# Nanobody replacements against 5-carboxymethyl-2-hydroxymuconate Delta-isomerase

Target isomerase, from Gammaproteobacteria: MPHCIIEYSKTVELSPSRLVEAVHQAVLETALFDASHIKTRAMAYEHYQLADNSKEFIHVTVRLHSGRTIQQKQQLTAMILQSLENLSLTKITITVEAVDIDSNSYAKLVIV

Starting nanobody: QVQLQESGGGLVQPGGSLRLSCAASGFTFSDYAMSWVRQAPGEGREWVSDIMGRGGMAFYADSVKGRFTIARDNVKNTLYLLMDSLKSDDTAVYYCARVRIGDDPDPNNPYDHWGQGTQVTVSS

The predicted pose of the binder on its target:
Amino acid sequence: MPHCIIEYSKTVELSPSRLVEAVHQAVLETALFDASHIKTRAMAYEHYQLADNSKEFIHVTVRLHSGRTIQQKQQLTAMILQSLENLSLTKITITVEAVDIDSNSYAKLVIV
Amino acid sequence: QVQLQESGGGLVQPGGSLRLSCAASGFTFSDYAMSWVRQAPGEGREWVSDIMGRGGMAFYADSVKGRFTIARDNVKNTLYLLMDSLKSDDTAVYYCARVRIGDDPDPNNPYDHWGQGTQVTVSS
């Protein structure tokens, strides 16, 4: 934990690996998490509708264990948003959220 | 051993300025987000400001925005708080704190190390 999930419009003019790297590095630079536990992935959407004049979207959900302060979560989302803003994209809506999970029901298994 | 040592507090008149310093040792300073937290007499601790590690992005409580500036020097391993336009309700002990790293946060203990504090008194 955390899980960083990126949803984006398929037509965005940015390589998916660059998008994943930008989010992953922003989360790492918060220094809130163990670096070896950060998991970042992206999924493109072919079919979507936006209510504003944007042609494109990027939405980032960071799912994390509960117990972070509101200040820490605001800093996390601001760091990610800044990293995506630095990509100099145009006509795009970028949104970021932090979502607490129920840590008592979280399960993990590593198979080697 | 992790050590945080604050300095630069004192007595100042309303509208005055102070610069607090926090010397850090015993850890890789640039790997950690750092905070200033204050405690007024008879009150709980109040978060003042955070600064992120390598990127240096800064965040402020609404009560100090526009008056206080957090900064860090990762070469000197020193955290700063520049306080301008001081008011009487800024009177408090100011603590340097290291933000806890890890996936298993404690909401009652978001910091894993604290300095001893430095007194700031704003009085006419």

All structures and effects on binding are a prediction model's plausible guesses, not measurements.

## CDR1, CDR2 and the CDR3 loop

Round 1. Binder Tyr32 and Gly53 graze target Ala31 and Glu29, respectively. Would you expect Tyr32Ile+Gly53Tyr to destabilise the complex?

Prediction: Yes, it is likely destabilised. No reliable pose emerges. Tyrosine may crowd glycine's space, but either replacement could be responsible.

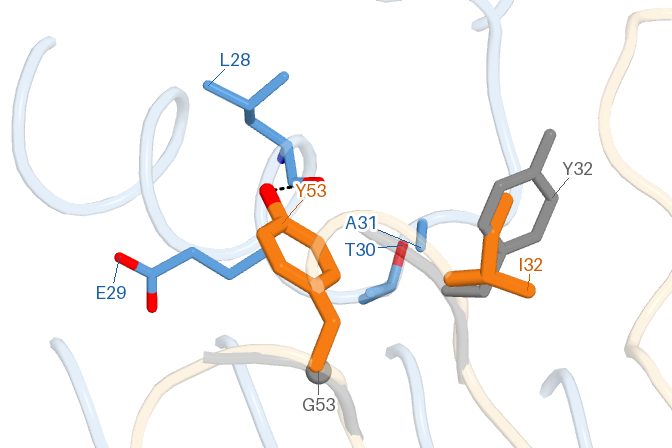
Tyr32Ile+Gly53Tyr near target Glu29 and Ala31, with old side chains gray, new ones orange and target residues blue. In every panel, a dashed line is a polar contact in that particular model; the description keeps to bonds found in a majority of the models.

Round 2. Binder Arg100 brushes target Ala31, Leu32 and Arg68; Ile101 rests on target Phe33. Would binding be better or worse after Arg100Glu+Ile101Trp?

Prediction: Neither, it should be similar. Glu100's backbone hydrogen-bonds to target Arg68, and Trp101 covers target Phe33 and Asp34. Binder Asp103 loses its bond to that aspartate, perhaps offsetting the gains.

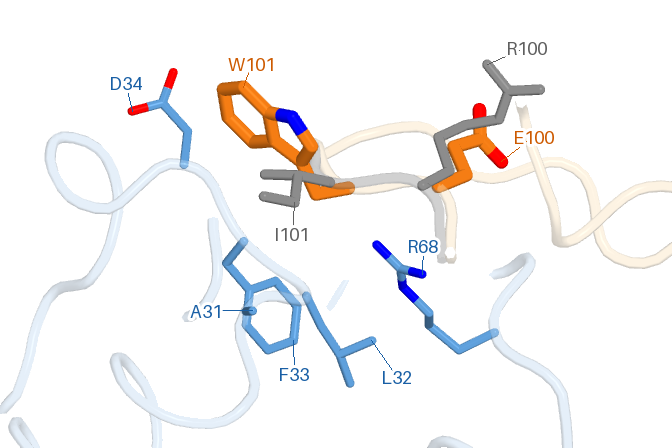
Arg100Glu+Ile101Trp near target Phe33, Asp34 and Arg68.

Round 3. Binder Phe59 lies against target Gln75 and Ala78; Gly102's backbone bonds to target Leu32 and Arg68. Is Phe59Tyr+Gly102Ile a downgrade from the running best?

Prediction: Yes, a downgrade, with no dependable pose. Branched isoleucine might restrict the loop, though its effect is not isolated.

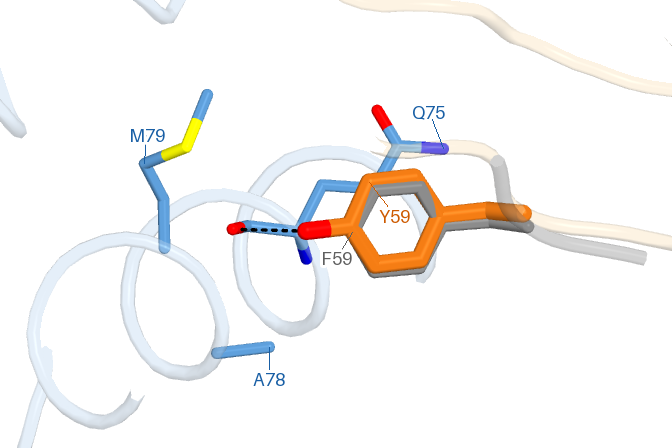
Phe59Tyr near target Gln75, Ala78 and Met79.

Round 4. Assess whether Phe59Leu, removing the binder's ring from target Gln75 and Ala78, damages binding.

Prediction: It doesn't; binding holds steady. Leucine meets target Gln74 and Gln75, suggesting that a smaller hydrophobic group can serve. The start remains the running best.

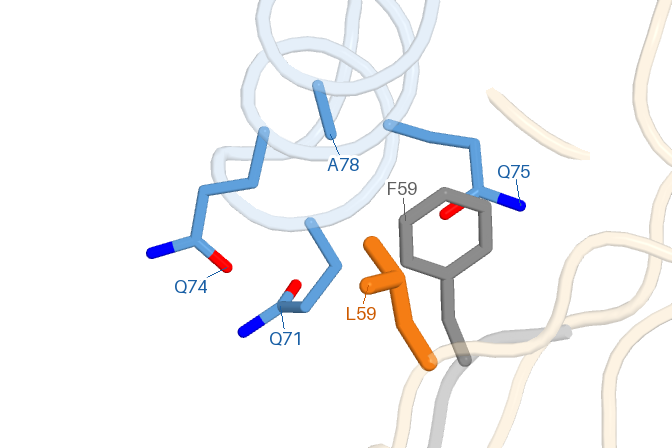
Phe59Leu near target Gln74, Gln75 and Ala78.

Round 5. Binder Pro105 leans on target Gly67 and Arg68. Is Pro105Thr an improvement over the running best?

Prediction: Yes, an improvement, and it is kept. Threonine makes no lasting contact, but binder Arg100 and Asp103 gain hydrogen bonds to target Arg68 and Met1, respectively. Removing proline's rigid ring probably lets CDR3 resettle.

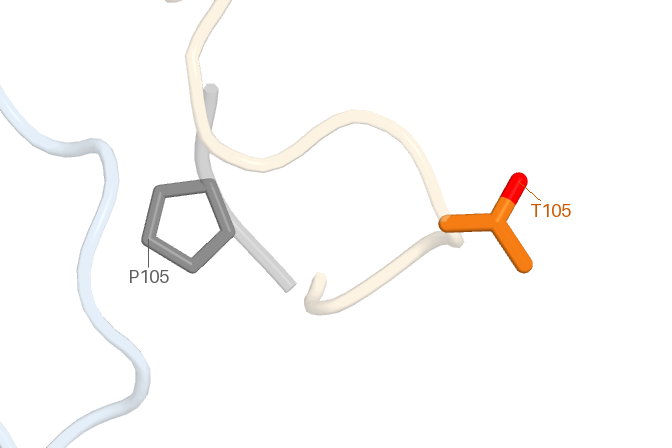
Pro105Thr, with the old binder overlaid on the new pose.

Round 6. Binder Phe59 contacts target Gln75 and Ala78, while Gly102 bonds to target Leu32 and Arg68. Would Phe59Met+Gly102Arg be a gain or a loss?

Prediction: A large loss, leaving the pose uncertain. Arginine could be repelled by target Arg68, although methionine may contribute too.

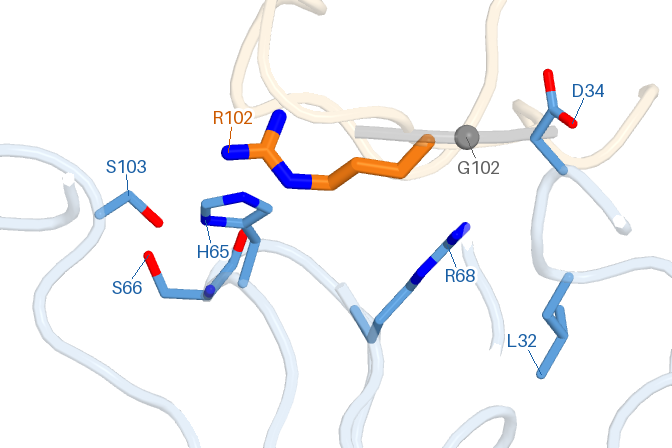
Gly102Arg near target Leu32, His65 and Arg68.

Round 7. Binder Asp50 touches and hydrogen-bonds to target Gln75. Would you expect Asp50Leu to destabilise the complex?

Prediction: Yes, likely severely. No convincing pose forms. Leucine cannot accept the glutamine's hydrogen bond, so this spot probably needs a polar partner.

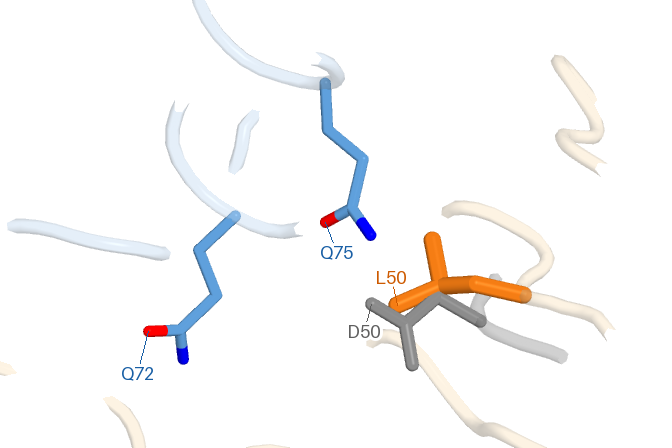
Asp50Leu near target Gln72 and Gln75.

## CDR3 and the target loops around Phe33 and Arg68

Round 8. Binder Gly102 bonds to target Leu32 and Arg68; Asn108 skims target Gly67. Would binding be better or worse after Gly102Leu+Asn108His?

Prediction: Neither, it should be similar, and the pair is dropped. Leu102 keeps the backbone bond to target Leu32, but swaps the other for packing against target His65 and Arg68, perhaps an even trade. His108 makes only glancing contact.

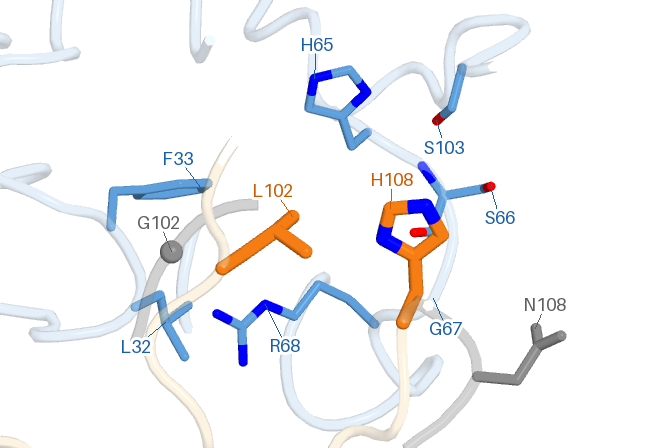
Gly102Leu+Asn108His near target Leu32, His65, Gly67 and Arg68.

Round 9. Binder Arg100's backbone bonds to target Arg68, and Ile101 sits on target Phe33. Should Arg100Asn+Ile101Val be considered a downgrade?

Prediction: No, an upgrade; both carry forward. Asn100 retains the bond, while Val101 contacts target Leu32 and Phe33 and adds a backbone bond to target Arg68. Smaller side chains may seat this stretch better.

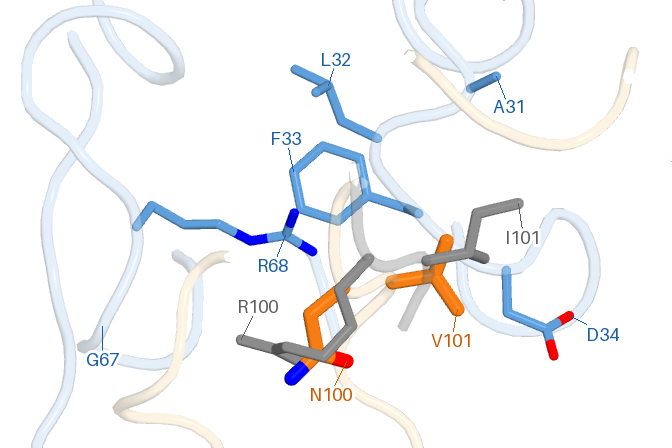
Arg100Asn+Ile101Val near target Leu32, Phe33 and Arg68.

Round 10. Binder Asn100's backbone bonds to target Arg68; Pro107 now touches target Ser103. Assess whether Asn100Glu+Pro107Gln damages binding.

Prediction: It doesn't; binding improves, and both stay. Glu100 preserves the bond. Gln107 lies against target Gly67 and Thr69, bonding backbone to backbone with the glycine. A freer backbone may help, as may negative charge near target Arg68.

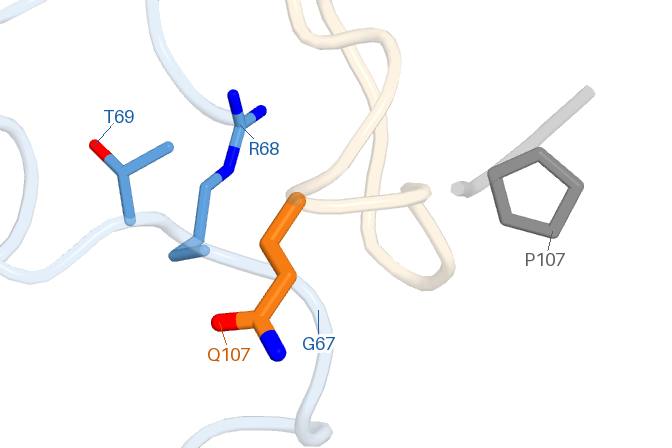
Pro107Gln near target Gly67, Arg68 and Thr69, with the old binder overlaid on the new pose.

## CDR2 and the Phe33 patch

Round 11. Binder Met52 spans target Thr30, Gln75 and Met79; Val101 rests on target Phe33. Is Met52Pro+Val101Pro an improvement?

Prediction: No, a large step backward. Pro52 retains only target Met79, and Pro101 merely grazes the Phe33 patch. Lost packing and stiffened backbones are plausible causes, but the two replacements cannot be separated.

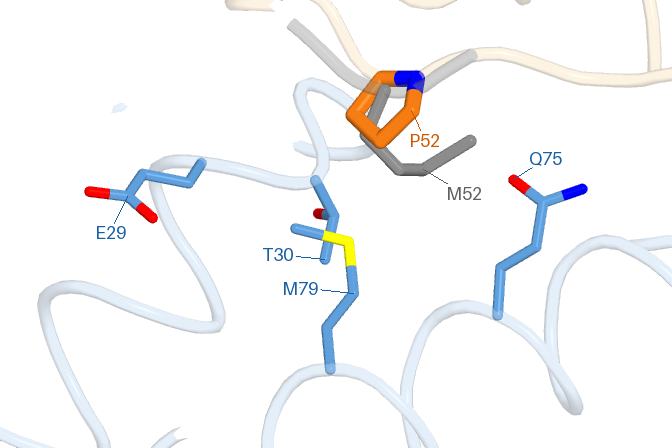
Met52Pro near target Thr30, Gln75 and Met79.

Round 12. Binder Gly55 brushes target Glu29, and Val101 contacts target Phe33. Would Gly55Arg+Val101Ile be a gain or a loss?

Prediction: A gain, giving a new running best. Ile101 reaches target Asp34 as well as Phe33, while Arg55 only skims target Glu29. Extra packing, charge attraction or both could explain it.

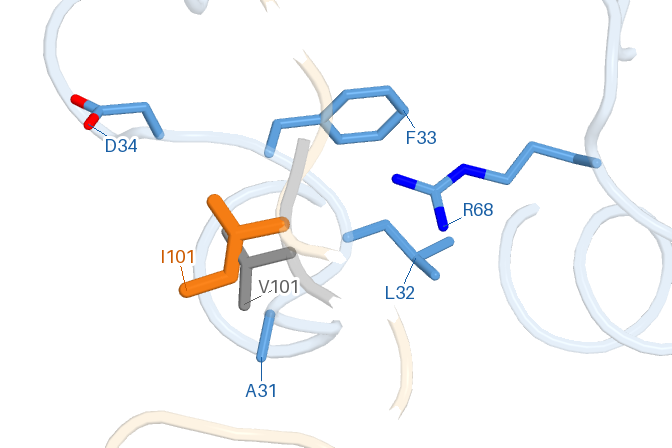
Val101Ile near target Leu32, Phe33 and Asp34.

## CDR3 around target His65 and Arg68

Round 13. Binder Asp103 now lightly touches target His65. Would you expect Asp103His to destabilise the complex?

Prediction: No, it is likely stabilised, and histidine is kept. It only brushes target Met1, His37 and His65, so the contacts do not explain the gain.

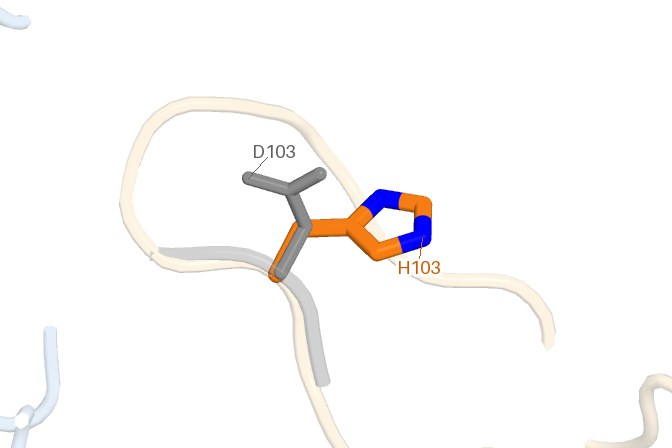
Asp103His, with no target residue near enough to draw.

Round 14. Binder Gly102 shares a backbone hydrogen bond with target Leu32. Would binding be better or worse after Gly102Leu alone?

Prediction: Worse, apparently. Leucine keeps that bond and meets target Phe33 and His65, but binder Asp104 loses a backbone bond to target Met1 and packing against target His37. Since leucine is tolerated in round 8, its cost probably depends on the surrounding loop.

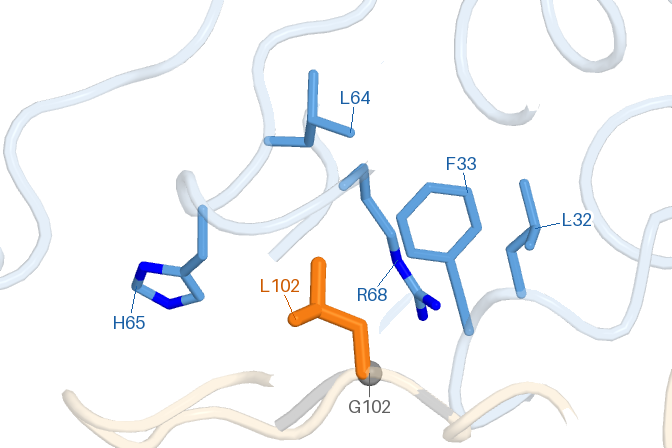
Gly102Leu near target Leu32, Phe33 and His65.

Round 15. In CDR2, binder Arg55 now has a backbone bond to target Glu29; in CDR3, Thr105 contacts target Lys108. Is Arg55Tyr+Thr105Gln a downgrade?

Prediction: No, essentially a lateral move, and it is not adopted. Tyr55 grazes target Glu29, and Gln105 still meets target Lys108. Neither position seems to demand one particular side chain.

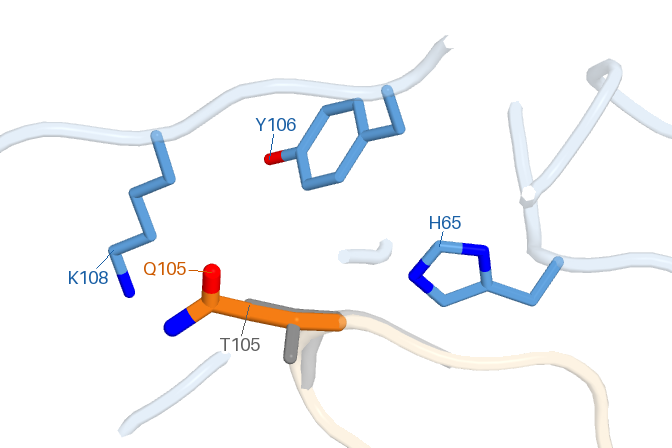
Thr105Gln near target His65, Tyr106 and Lys108.

Round 16. Binder Gln107 skims target His65, Ser66 and Ser103. Binder Asn108 bonds to the backbones of target His65 and Ser66 and leans on target Arg68. Assess whether Gln107Pro+Asn108Asp damages binding.

Prediction: It does; binding suffers greatly. Pro107 contacts target Gly67, but Asp108 has no stable partner, and binder Asp104 loses its bonds to target Met1. The loop appears to shift out of place.

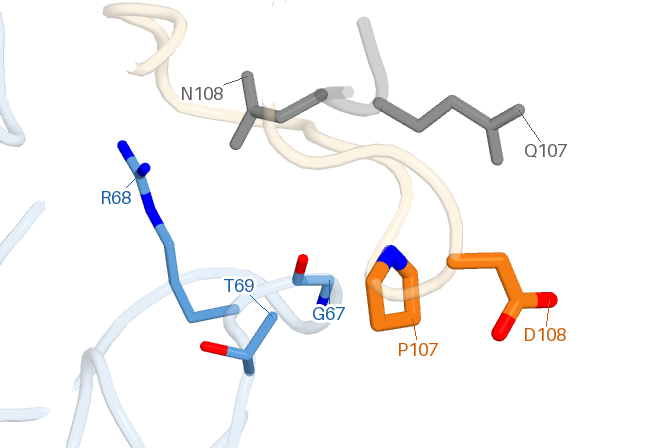
Gln107Pro+Asn108Asp near target Gly67 and Arg68, with the old binder overlaid on the new pose.

Round 17. Binder Gln107 and Asn108 start from those same contacts around target His65 and Ser66. Is Gln107Glu+Asn108Asp an improvement?

Prediction: No, it's on par, so the running best stands. Glu107 remains peripheral; Asp108 keeps the bond to target Ser66 and forms a salt bridge with target Arg68. Aspartate is thus tolerable here, pointing to proline as round 16's likely problem.

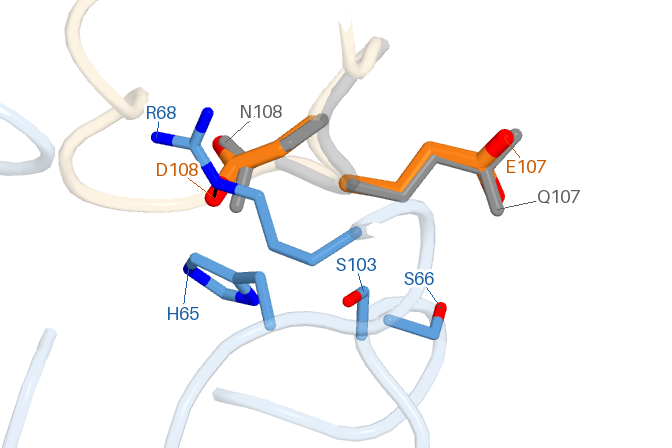
Gln107Glu+Asn108Asp near target His65, Ser66 and Arg68.

Round 18. Binder Thr105 rests against target Lys108. Would Thr105Pro be a gain or a loss?

Prediction: A large loss. Proline only grazes target His65 and Ser103, and binder Asp104 gives up its bonds to target Met1. As round 5 suggests, the ring probably constrains neighbouring residues unfavourably.

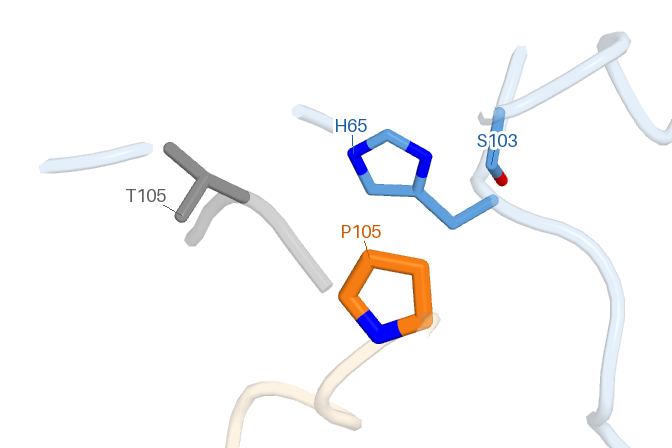
Thr105Pro near target His65 and Ser103, with the old binder overlaid on the new pose.

Round 19. Binder Val99 lightly touches target Leu32, Arg68 and Gln72. Would you expect Val99Thr to destabilise the complex?

Prediction: Yes, it is likely destabilised. The contacts are unchanged and offer no explanation; a hydroxyl may suit this spot less well than a methyl group.

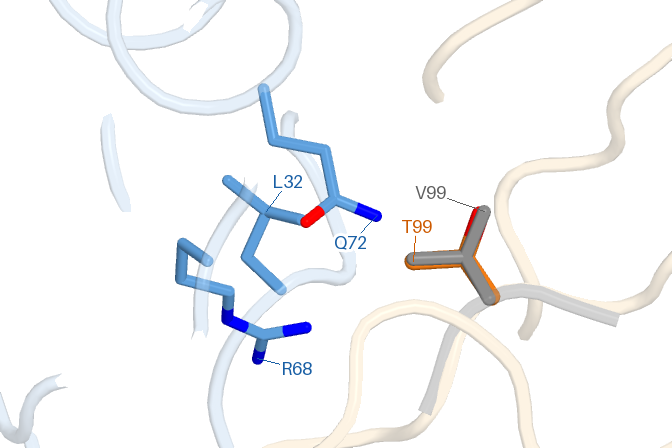
Val99Thr near target Leu32, Arg68 and Gln72.

## The whole interface

The overall best carries Gly55Arg+Arg100Glu+Asp103His+Pro105Thr+Pro107Gln, with position 101 back to isoleucine. Its interface is confidently modelled, and it is predicted to bind far better than the start.

Its sequence: QVQLQESGGGLVQPGGSLRLSCAASGFTFSDYAMSWVRQAPGEGREWVSDIMGRRGMAFYADSVKGRFTIARDNVKNTLYLLMDSLKSDDTAVYYCARVEIGHDTDQNNPYDHWGQGTQVTVSS

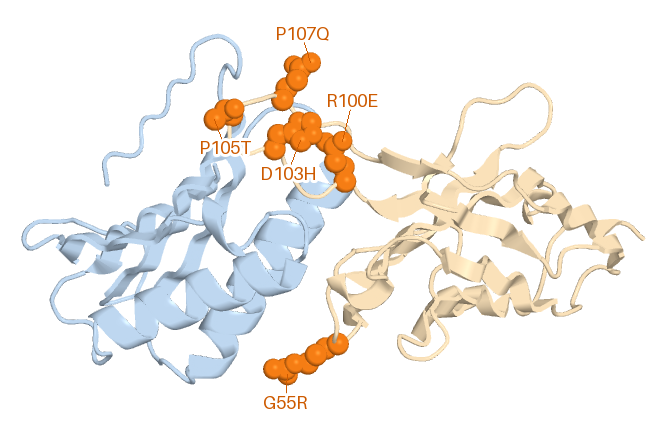
The final complex, with the target pale blue, the binder pale orange and side chains differing from the start as orange spheres.

Against the target's helices, the predictions favour a polar binder Asp50 facing target Gln75, surrounded by hydrophobic binder residues: Trp47, Met52, Met57 and Phe59, where leucine also serves.

Against the target's loops, they favour nonpolar binder Val99, a hydrophobic residue at 101 on target Phe33, and a CDR3 able to make backbone hydrogen bonds. These involve binder Glu100, Gly102, Asp104, Asp106, Asn108 and Pro110, with Asp104 also pairing its charge with target Lys108. In the binder, histidine is preferred to aspartate at 103, and glycine is safest at 102.

The predictions argue against binder Leu50, Thr99 and Pro105 and, less certainly because the replacements come in pairs, against proline at 52, 101 or 107 and bulk at 53.